# Questions at the interface between an antibody and an ATPase

A leucine at the very end of the target sequence offers an antibody a hydrophobic foothold, beside strands rich in aromatic and charged side chains. The target is an ATPase, or possibly one domain of it, and the binder is an antibody Fv. Every structure and outcome described here is computed rather than measured.

Target: MATTTKNRFYDYVQENLNKYVEVHSYFSSCPLYGEIIEADSLSITLCSRYIDESNPTLNETYTLYLPLSSIISIRTL

Starting design: VH: EVQLVESGGGLVQPGGSLRLSCAASGFKVNDYRMNWVRQAPGKGLEWVSWILPNGALRYYADSVKGRFTISRDNAKNSLSLQMNSLRDEDTAVYYCARGDYGGIYLFLDVWGQGTTVTVSS VL: DIQMTQSPSSVSASVGDRVTITCRASQGIGSYLAWYQQKPGKAPKFLIYAASTLNSGVPSRFSGSGSGTDFTLTISSLQPEDFATYYCLQTDSTPYTFGGGTKVEIK

Modelled complex:
């Protein structure tokens, strides 16, 4: 019986739902930050915030959708 | 020229408050994880706090949690440390330090020259 | 919290000596270890990251090695400007923690 090959980050992201993470991805030259609010076998959704105390009108909350295959590394903070 | 310059140190009584500033030049503070590190007289280095590039998460050493607040002013390109409920053991030289670009290796590459905080009764 | 145990706490050495400083982490930290040099009254100077990679401009007599829990900084031939205190720093997990320091003194 062949084993199903899952992405190497699959178990990690399932185990760390609702935790804040730092992600390095092929899709960005800078690290991505956010809370993992959803994850499936192919992707995660991060809830991210930008906070600028000097100009609070720039504050925003947004979501990032990342294929697991785009992830180079991920760690909880 | 990349540079960090701390200010705001001084003499304060236990239980008092002090706000440190760190002015950055040659780079934008919101592109880096920024840190405070302190050193008590004759002692080693102690990491105090960092703030993420996006400003959304801050972390503190247990020795200062609840009393110190790291913050960042992107318009002034500066880092701050608000220190409340100061204790004798908070006496130290306080350094601001920049993390590596991209946060891949998590080292502190640029340091200021430090500002001295003395807490004495 | 990860404790970093640095040894020796001091070493007396002569110019030309080989100096070896060690740091041991209380748990595995991969290669998230940096080395710093500090002279009295000055800010720390960044020497090595990722346990073994020299920062630009650091003399080749400095080298770092190790992974996991045991790390070494070596100065292959001590020069007069190398008399200073050396610190390791782990950044594998928050809080970041420094070793206690190793003072390299003139014999």
């Amino acid at each position: 019986m062949a084993t199903t090959t899952k992405n190497r980050f699959y178990d990690y992201v399932q185990e760390n739902l609702n935790k804040y993470v730092e992600v390095h991805s092929y899709f960005s030259s800078c690290p991505l930050y956010g809370e993992i609010i959803e994850a499936d076998s192919l992707s995660i959704t991060l809830c991210s915030r930008y906070i600028d105390e000097s100009n609070p009108t720039l504050n925003e909350t947004y979501t990032l959708y990342l294929p697991l295959s785009s992830i180079i590394s991920i760690r909880t903070l | 020229e990349v540079q960090l310059v701390e200010s705001g140190g001084g003499l304060v009584q236990p239980g008092g408050s002090l706000r440190l500033s760190c002015a950055a030049s040659g780079f934008k503070v919101n592109d880096y994880r920024m840190n405070w590190v302190r050193q008590a007289p004759g002692k080693g280095l102690e990491w105090v706090s960092w703030i993420l590039p996006n400003g959304a998460l801050r972390y503190y050493a247990d020795s200062v949690k609840g009393r110190f607040t790291i913050s960042r002013d992107n318009a002034k390109n500066s880092l701050s440390l608000q220190m409340n409920s100061l204790r004798d053991e908070d006496t130290a030289v306080y350094y601001c330090a920049r993390g590596d670009y991209g946060g891949i290796y998590l080292f502190l590459d640029v340091w200021g020259q430090g500002t001295t905080v003395t807490v004495s009764s | 919290d990860i404790q970093m145990t640095q040894s020796p706490s001091s070493v007396s050495a002569s110019v030309g000596d080989r100096v070896t400083i060690t740091c041991r982490a209380s748990q595995g930290i991969g290669s998230y270890l940096a080395w710093y040099q500090q002279k009295p009254g000055k800010a720390p100077k960044f020497l090595i990251y990722a346990a073994s990679t020299l920062n630009s401009g650091v003399p080749s007599r400095f080298s770092g090695s190790g992974s996991g829990t045991d790390f070494t900084l070596t100065i292959s031939s001590l020069q007069p400007e190398d008399f200073a205190t050396y610190y390791c720093l782990q950044t594998d997990s928050t809080p970041y923690t420094f070793g206690g320091g190793t003072k390299v003194e003139i014999k």

Numbering is sequential along each chain. In the starting model, VH Leu52 and Leu57 rest against target Tyr20 and that last leucine, Leu77, while VH Arg33 and Arg58 pair with target Glu22 and Glu53. Each variant is made from and compared with the template, meaning the best design so far.

## 1. What does VH R33Y do in CDR-H1?

Prediction: The modelled interface deteriorates. VH Arg33 forms a salt bridge with target Glu22, and with tyrosine there, no reliable pose emerges. A neutral ring cannot replace the charge pairing, which this template may depend on. The starting design stays.

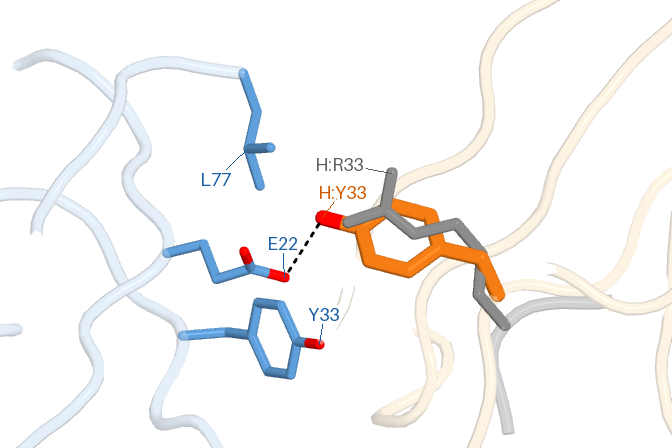
VH R33Y is shown with the old side chain in gray, the new one in orange, and target Glu22, Tyr33 and Leu77 in blue. These views use one predicted model apiece and draw its polar contacts as dashes; the description keeps to bonds found in a majority of the models.

## 2. What follows from VH L106G in CDR-H3?

Prediction: The effect is negative. VH Leu106 only grazes target Arg75, yet the glycine variant cannot be placed with confidence. So light a contact does not explain the result; perhaps the leucine supports the loop's shape.

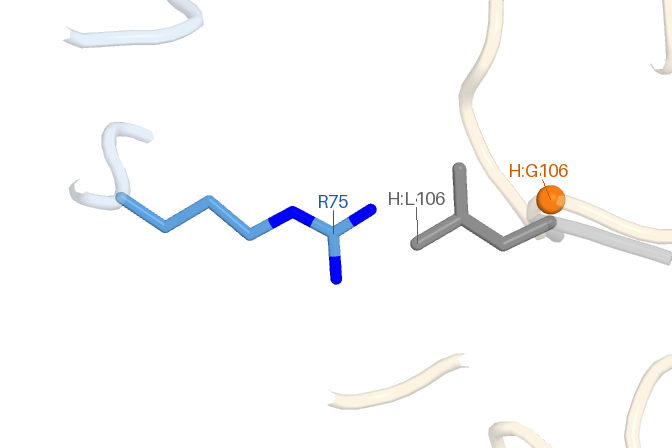
VH L106G appears beside target Arg75.

## 3. How does VH N54Y fare in CDR-H2?

Prediction: The modelled interface deteriorates. VH Asn54 hydrogen-bonds to target Tyr20 and the Arg49 backbone, lies against target Tyr33, and pairs backbone to backbone with target Ile51. Tyrosine leaves the pose uncertain, plausibly because its ring is too large for a spot that suits a compact amide.

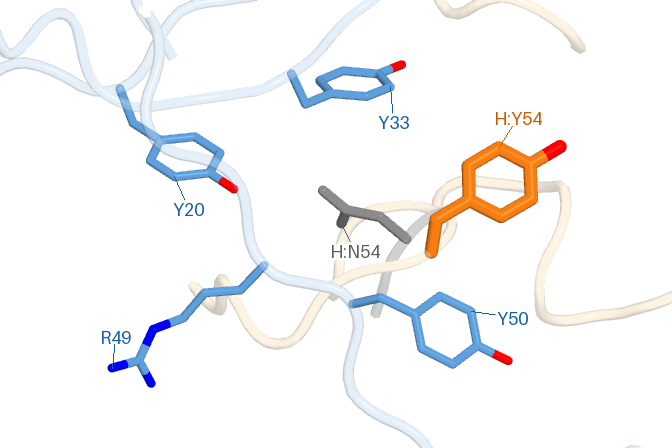
VH N54Y is drawn with target Tyr20, Tyr33, Arg49 and Tyr50.

## 4. What comes of VH L108F in CDR-H3?

Prediction: The effect is neutral. Neither leucine nor phenylalanine keeps a lasting contact with the target, so the exchange of hydrophobic side chains seems to matter little. The template keeps leucine.

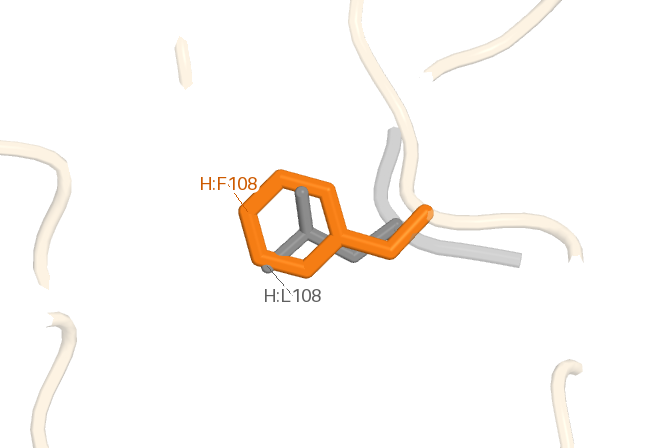
VH L108F is shown with no target residue near enough to draw.

## 5. What happens with VH G103L in CDR-H3?

Prediction: The modelled interface holds about level. VH Gly103 skims target Glu22 and His24, whereas leucine hydrogen-bonds to that histidine through its backbone. VH Tyr59 gains contact with target Leu77, and VH Tyr101 with target Cys30, while VH Asn54 slips off target Tyr33. These shifts bring no net advantage, and glycine stays.

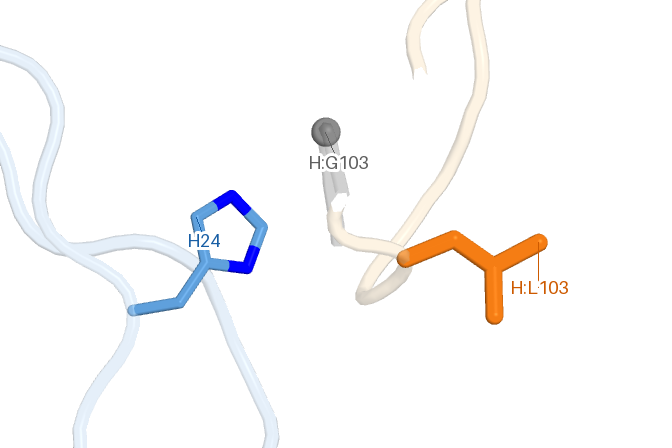
VH G103L appears near target His24, with the old binder laid onto the new pose.

## 6. How does the model respond to VH L52M+P53H+G55D+G102A?

Prediction: The effect is negative. In the template, VH Leu52 nestles against target Tyr20, Tyr33 and Leu77, and VH Pro53 shares target Tyr33. The glycines make glancing contacts, VH Gly55 with target Ile51 and VH Gly102 with target His24 and Pro31. The variant has no dependable pose. Reshaping CDR-H2 is a plausible cause, though no substitution is isolated.

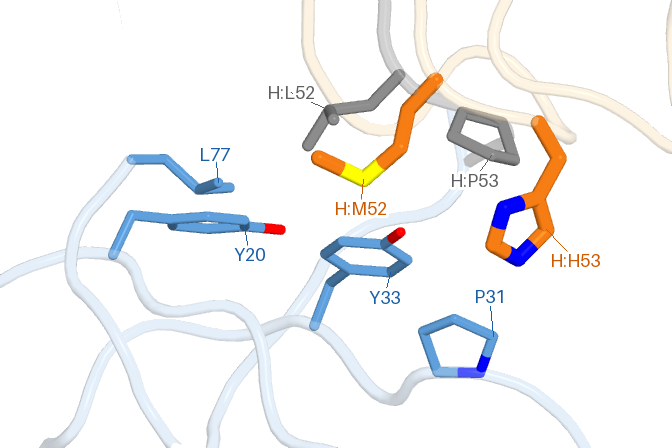
VH L52M+P53H is shown with target Tyr20, Pro31, Tyr33 and Leu77.

## 7. What about VH L52W+L57F+R58H with VL Y32Q?

Prediction: The modelled interface deteriorates, and no convincing pose remains. Larger rings replace the leucines on target Tyr20 and Leu77. Histidine, mostly uncharged, replaces the arginine paired with target Glu53, and glutamine removes the CDR-L1 ring that lies against and hydrogen-bonds to target Arg75. Crowding or lost polar contacts could be responsible.

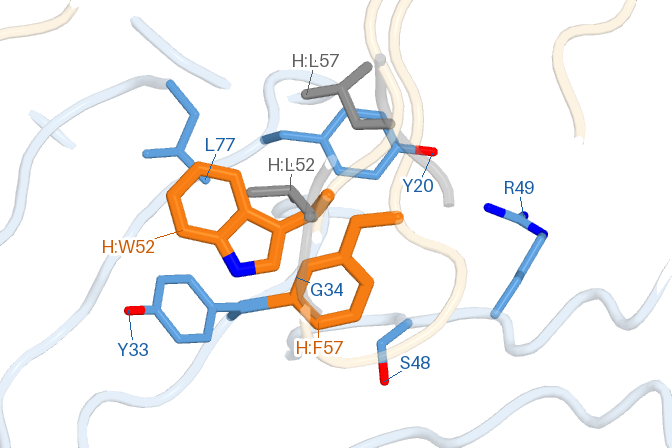
VH L52W+L57F is drawn among target residues including Tyr20, Tyr33, Arg49 and Leu77.

## 8. Where does VH V29I+L52I+N54D+G103N lead?

Prediction: The effect is negative, with the complex left unresolved. VH Val29 has no persistent target contact and VH Gly103 only faint ones, so suspicion falls on CDR-H2. There, isoleucine moves a branch point within the hydrophobic contact, and aspartate lacks asparagine's side-chain hydrogen-bond donor. Either may matter, but their effects cannot be separated.

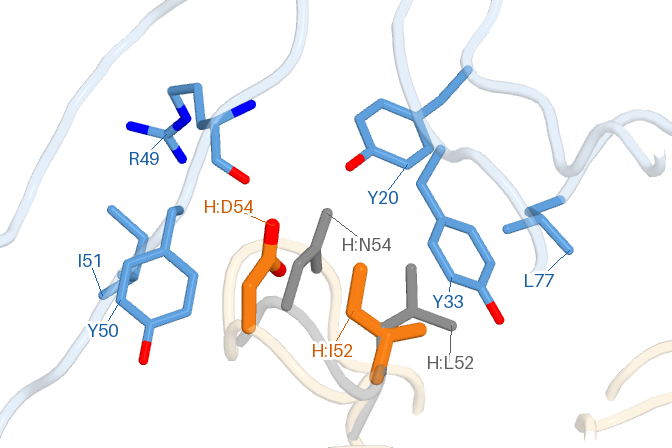
VH L52I+N54D is laid onto the earlier design's pose, near target Tyr20, Tyr33, Arg49, Tyr50, Ile51 and Leu77.

## 9. What results from VH K28T+A56G+G102A+F107Y?

Prediction: The modelled interface improves greatly, and this variant becomes the template. VH Ala56 in CDR-H2 leans on target Arg49, whereas glycine makes a backbone hydrogen bond to it, perhaps because losing the methyl group frees the loop to turn. VH Tyr101 now lies against and hydrogen-bonds to target Glu22. VH Asn54 gives up target Tyr20 and Tyr33 and settles against target Tyr50.

VH Thr28, Ala102 and Tyr107 have no regular contact with the target. They could still influence loop shape, so the credit belongs to the whole set.

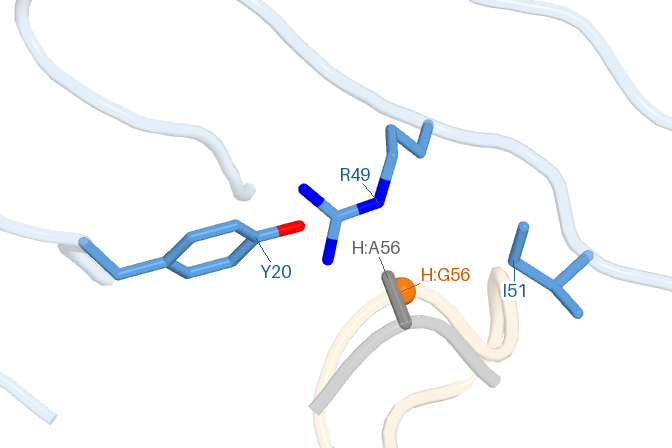
VH A56G is shown with target Tyr20, Arg49 and Ile51.

## 10. How does VH W50V+N54W+L57M+Y101S fare?

Prediction: The effect is strongly negative, and the model finds no trustworthy pose. In the template, VH Trp50 and Leu57 both meet target Leu77, and VH Asn54 holds the target backbone at Arg49 and Ile51. VH Tyr101 hydrogen-bonds to target Glu22 and Tyr33 while covering target His24 and Pro31. Serine is probably too short to span that surface, and tryptophan may crowd the asparagine's site, but neither is tested alone.

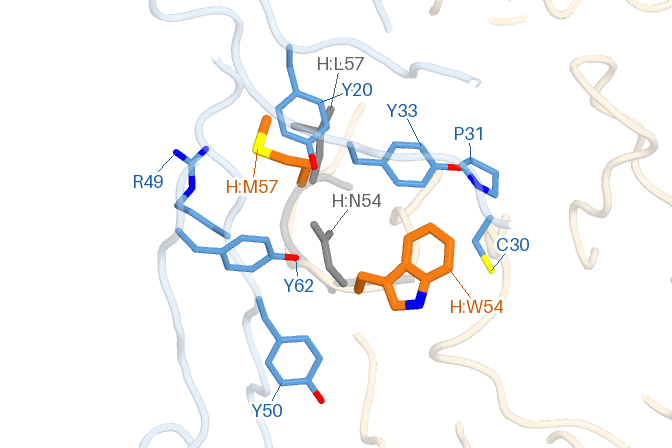
VH N54W+L57M appears among target residues including Tyr20, Tyr33, Arg49 and Tyr50.

## 11. What does VH R33F+L52I+R58K+I104G do?

Prediction: The modelled interface deteriorates sharply. VH Phe33 trades the salt bridge with target Glu22 for packing against target Tyr33 and Leu77. VH Ile52 keeps target Tyr33 but misses Tyr20 and Leu77. Glycine at VH 104 abandons target His24 and Ser73 and merely brushes Arg75, while VH Lys58 preserves the bridge to target Glu53.

VH Asn54, VH Tyr101 and VL Tyr32 also lose hydrogen bonding, although the VL Thr91 backbone now reaches target Arg75. Thinner hydrophobic packing is a likely contributor.

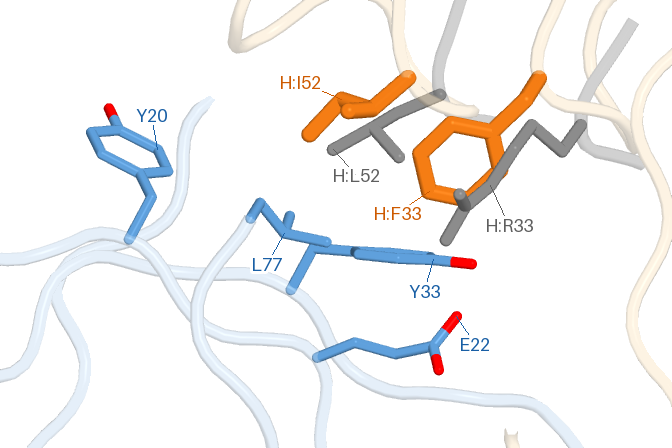
VH R33F+L52I is drawn with target Tyr20, Glu22, Tyr33 and Leu77.

## 12. What does VH R33Y do in the present template?

Prediction: The effect is positive, and the substitution is carried forward. The salt bridge to target Glu22 disappears, and the new tyrosine only brushes target Tyr33 and Leu77. The gains lie in the framework: VH Arg72 pairs with target Glu53 and hydrogen-bonds to the target Ile51 backbone, and the VH Asn74 backbone bonds to target Ser54. Some contacts with target Tyr50 and Asp52 are lost.

Why does this differ from variant 1? One inference is that VH Tyr101 now engages target Glu22, making the arginine dispensable. A substitution's value can depend on the sequence around it.

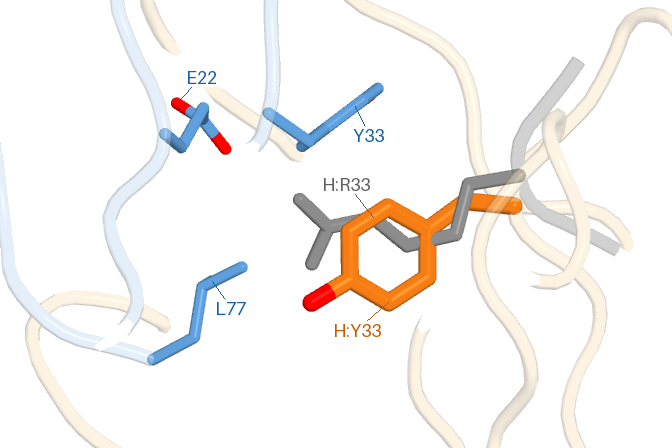
VH R33Y appears with target Glu22, Tyr33 and Leu77.

## 13. What follows from VH G55D+G56Q+G103S with VL S93D?

Prediction: The modelled interface deteriorates severely, leaving no credible pose. The VH Gly56 backbone hydrogen-bonds to target Tyr20 and Arg49, whereas VH Gly55, VH Gly103 and VL Ser93 just skim target Ile51, His24 and Thr76, respectively. Side chains on the CDR-H2 glycines may distort the turn, though the added negative charges could also contribute.

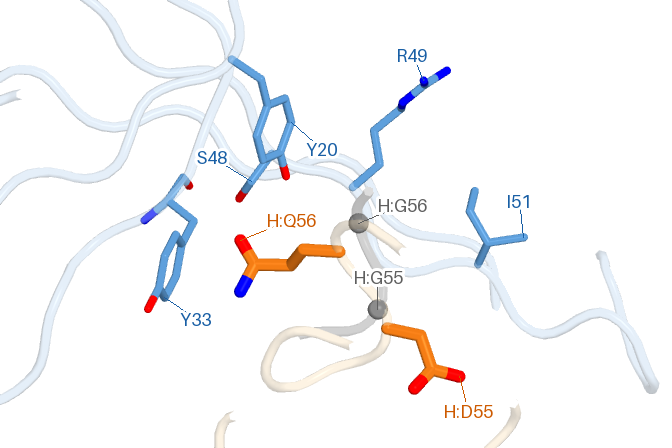
VH G55D+G56Q is shown with target Tyr20, Tyr33, Ser48, Arg49 and Ile51.

## 14. What happens with VH P53S in CDR-H2?

Prediction: The effect is negative. Proline's ring sits against target Tyr33, which serine hardly reaches. VH Trp50 also loses target Leu77 and VH Leu52 loses target Tyr20, although VL Tyr32 gains a hydrogen bond to target Arg75. Proline appears both to supply nonpolar surface and to position its neighbours.

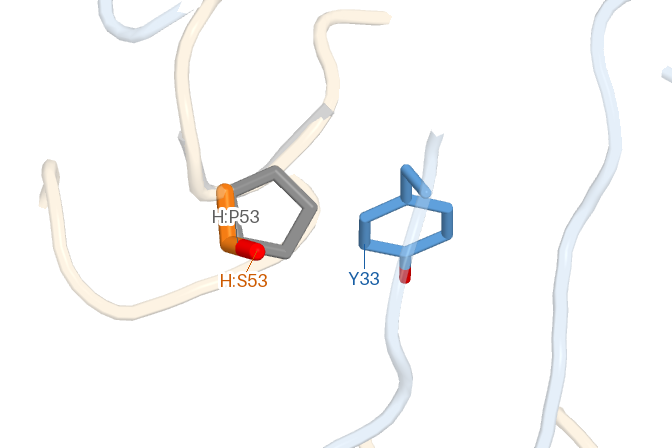
VH P53S is drawn beside target Tyr33.

## 15. What comes of VH I51L+G55Y+G103L with VL Y96T?

Prediction: A large negative effect follows, and the antibody's placement becomes uncertain. The original residues make only marginal contacts: VH Ile51 with target Glu53, VH Gly55 with target Ile51, VH Gly103 with target His24, and VL Tyr96 with target Arg75 and Leu77. These do not account for the result, so altered loop shape is a possibility.

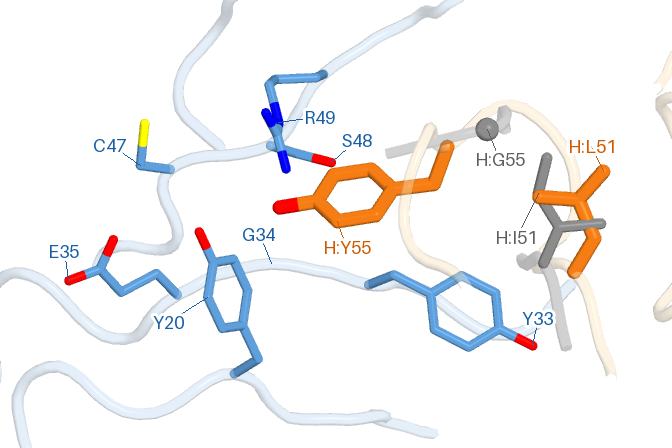
VH I51L+G55Y appears among target residues including Tyr20, Tyr33, Glu35 and Arg49.

## 16. How does the model respond to VH L52Q in CDR-H2?

Prediction: The modelled interface deteriorates greatly. Leucine fits against target Tyr20, Tyr33 and Leu77, while glutamine yields no reliable pose. The side chains are similar in size, which suggests that this hydrophobic patch is a poor home for a polar amide.

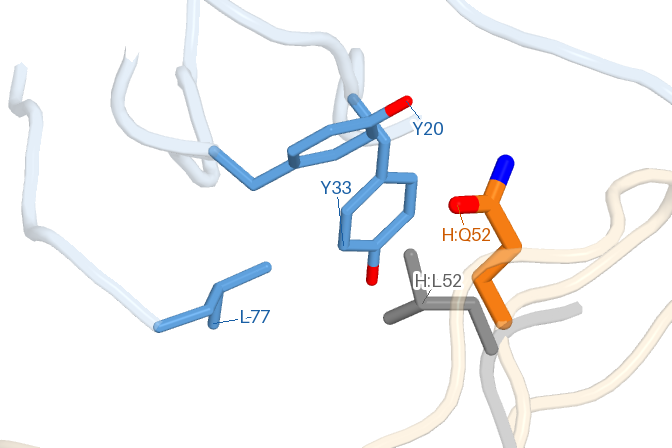
VH L52Q is shown with target Tyr20, Tyr33 and Leu77.

## 17. What about VH G56A+G103N with VL D92Y+T94S?

Prediction: The effect is strongly negative, and the pose is ill defined. Alanine adds a methyl group where the VH Gly56 backbone bonds to target Tyr20 and Arg49. Serine removes one from VL Thr94, which rests on target Leu77 and hydrogen-bonds to its backbone. VH Gly103 and VL Asp92 touch the target only lightly. Since the starting design accommodates VH Ala56, that substitution alone need not explain the result.

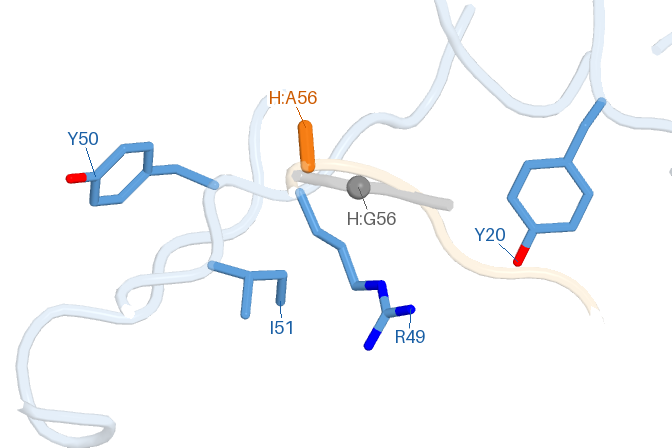
VH G56A is drawn with target Tyr20, Arg49, Tyr50 and Ile51.

## What does this target want from a binder?

The best design is variant 12, which carries VH K28T+R33Y+A56G+G102A+F107Y and an unchanged VL. Its interface is confidently predicted and improves greatly on the starting model.

Final design: VH: EVQLVESGGGLVQPGGSLRLSCAASGFTVNDYYMNWVRQAPGKGLEWVSWILPNGGLRYYADSVKGRFTISRDNAKNSLSLQMNSLRDEDTAVYYCARGDYAGIYLYLDVWGQGTTVTVSS VL: DIQMTQSPSSVSASVGDRVTITCRASQGIGSYLAWYQQKPGKAPKFLIYAASTLNSGVPSRFSGSGSGTDFTLTISSLQPEDFATYYCLQTDSTPYTFGGGTKVEIK

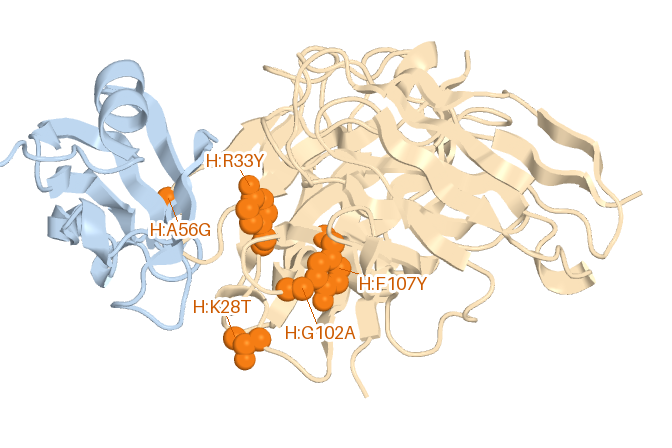
The whole final complex shows the target in pale blue and the binder in pale orange, with side chains that differ from the start as orange spheres.

The predictions favor an interface built around CDR-H2. Hydrophobic VH Trp50, Leu52, Pro53 and Leu57 cover the patch formed by target Tyr20, Tyr33 and Leu77, with single substitutions supporting VH Leu52 and Pro53 most directly. Compact VH Asn54 and Gly56 supply hydrogen bonds around target Arg49, and positively charged VH Arg58 and Arg72 meet target Glu53. Polar VH Asn74 reaches target Asp52 and Ser54.

In CDR-H3, the favored model places the ring and hydroxyl of VH Tyr101 by target Glu22, and nonpolar VH Ile104 on target His24 and Ser73. VL Tyr32 and Thr91 attend to target Arg75, and VL Thr94 to target Leu77.

The predictions argue against glutamine at VH 52, serine at VH 53, a bulky ring at VH 54 and glycine at VH 106. They also lean toward keeping glycine at VH 55 and 56, though that evidence comes only from combined substitutions. At VH 33 the preference is conditional: arginine is favored in the starting design, and tyrosine once VH K28T+A56G+G102A+F107Y is in place.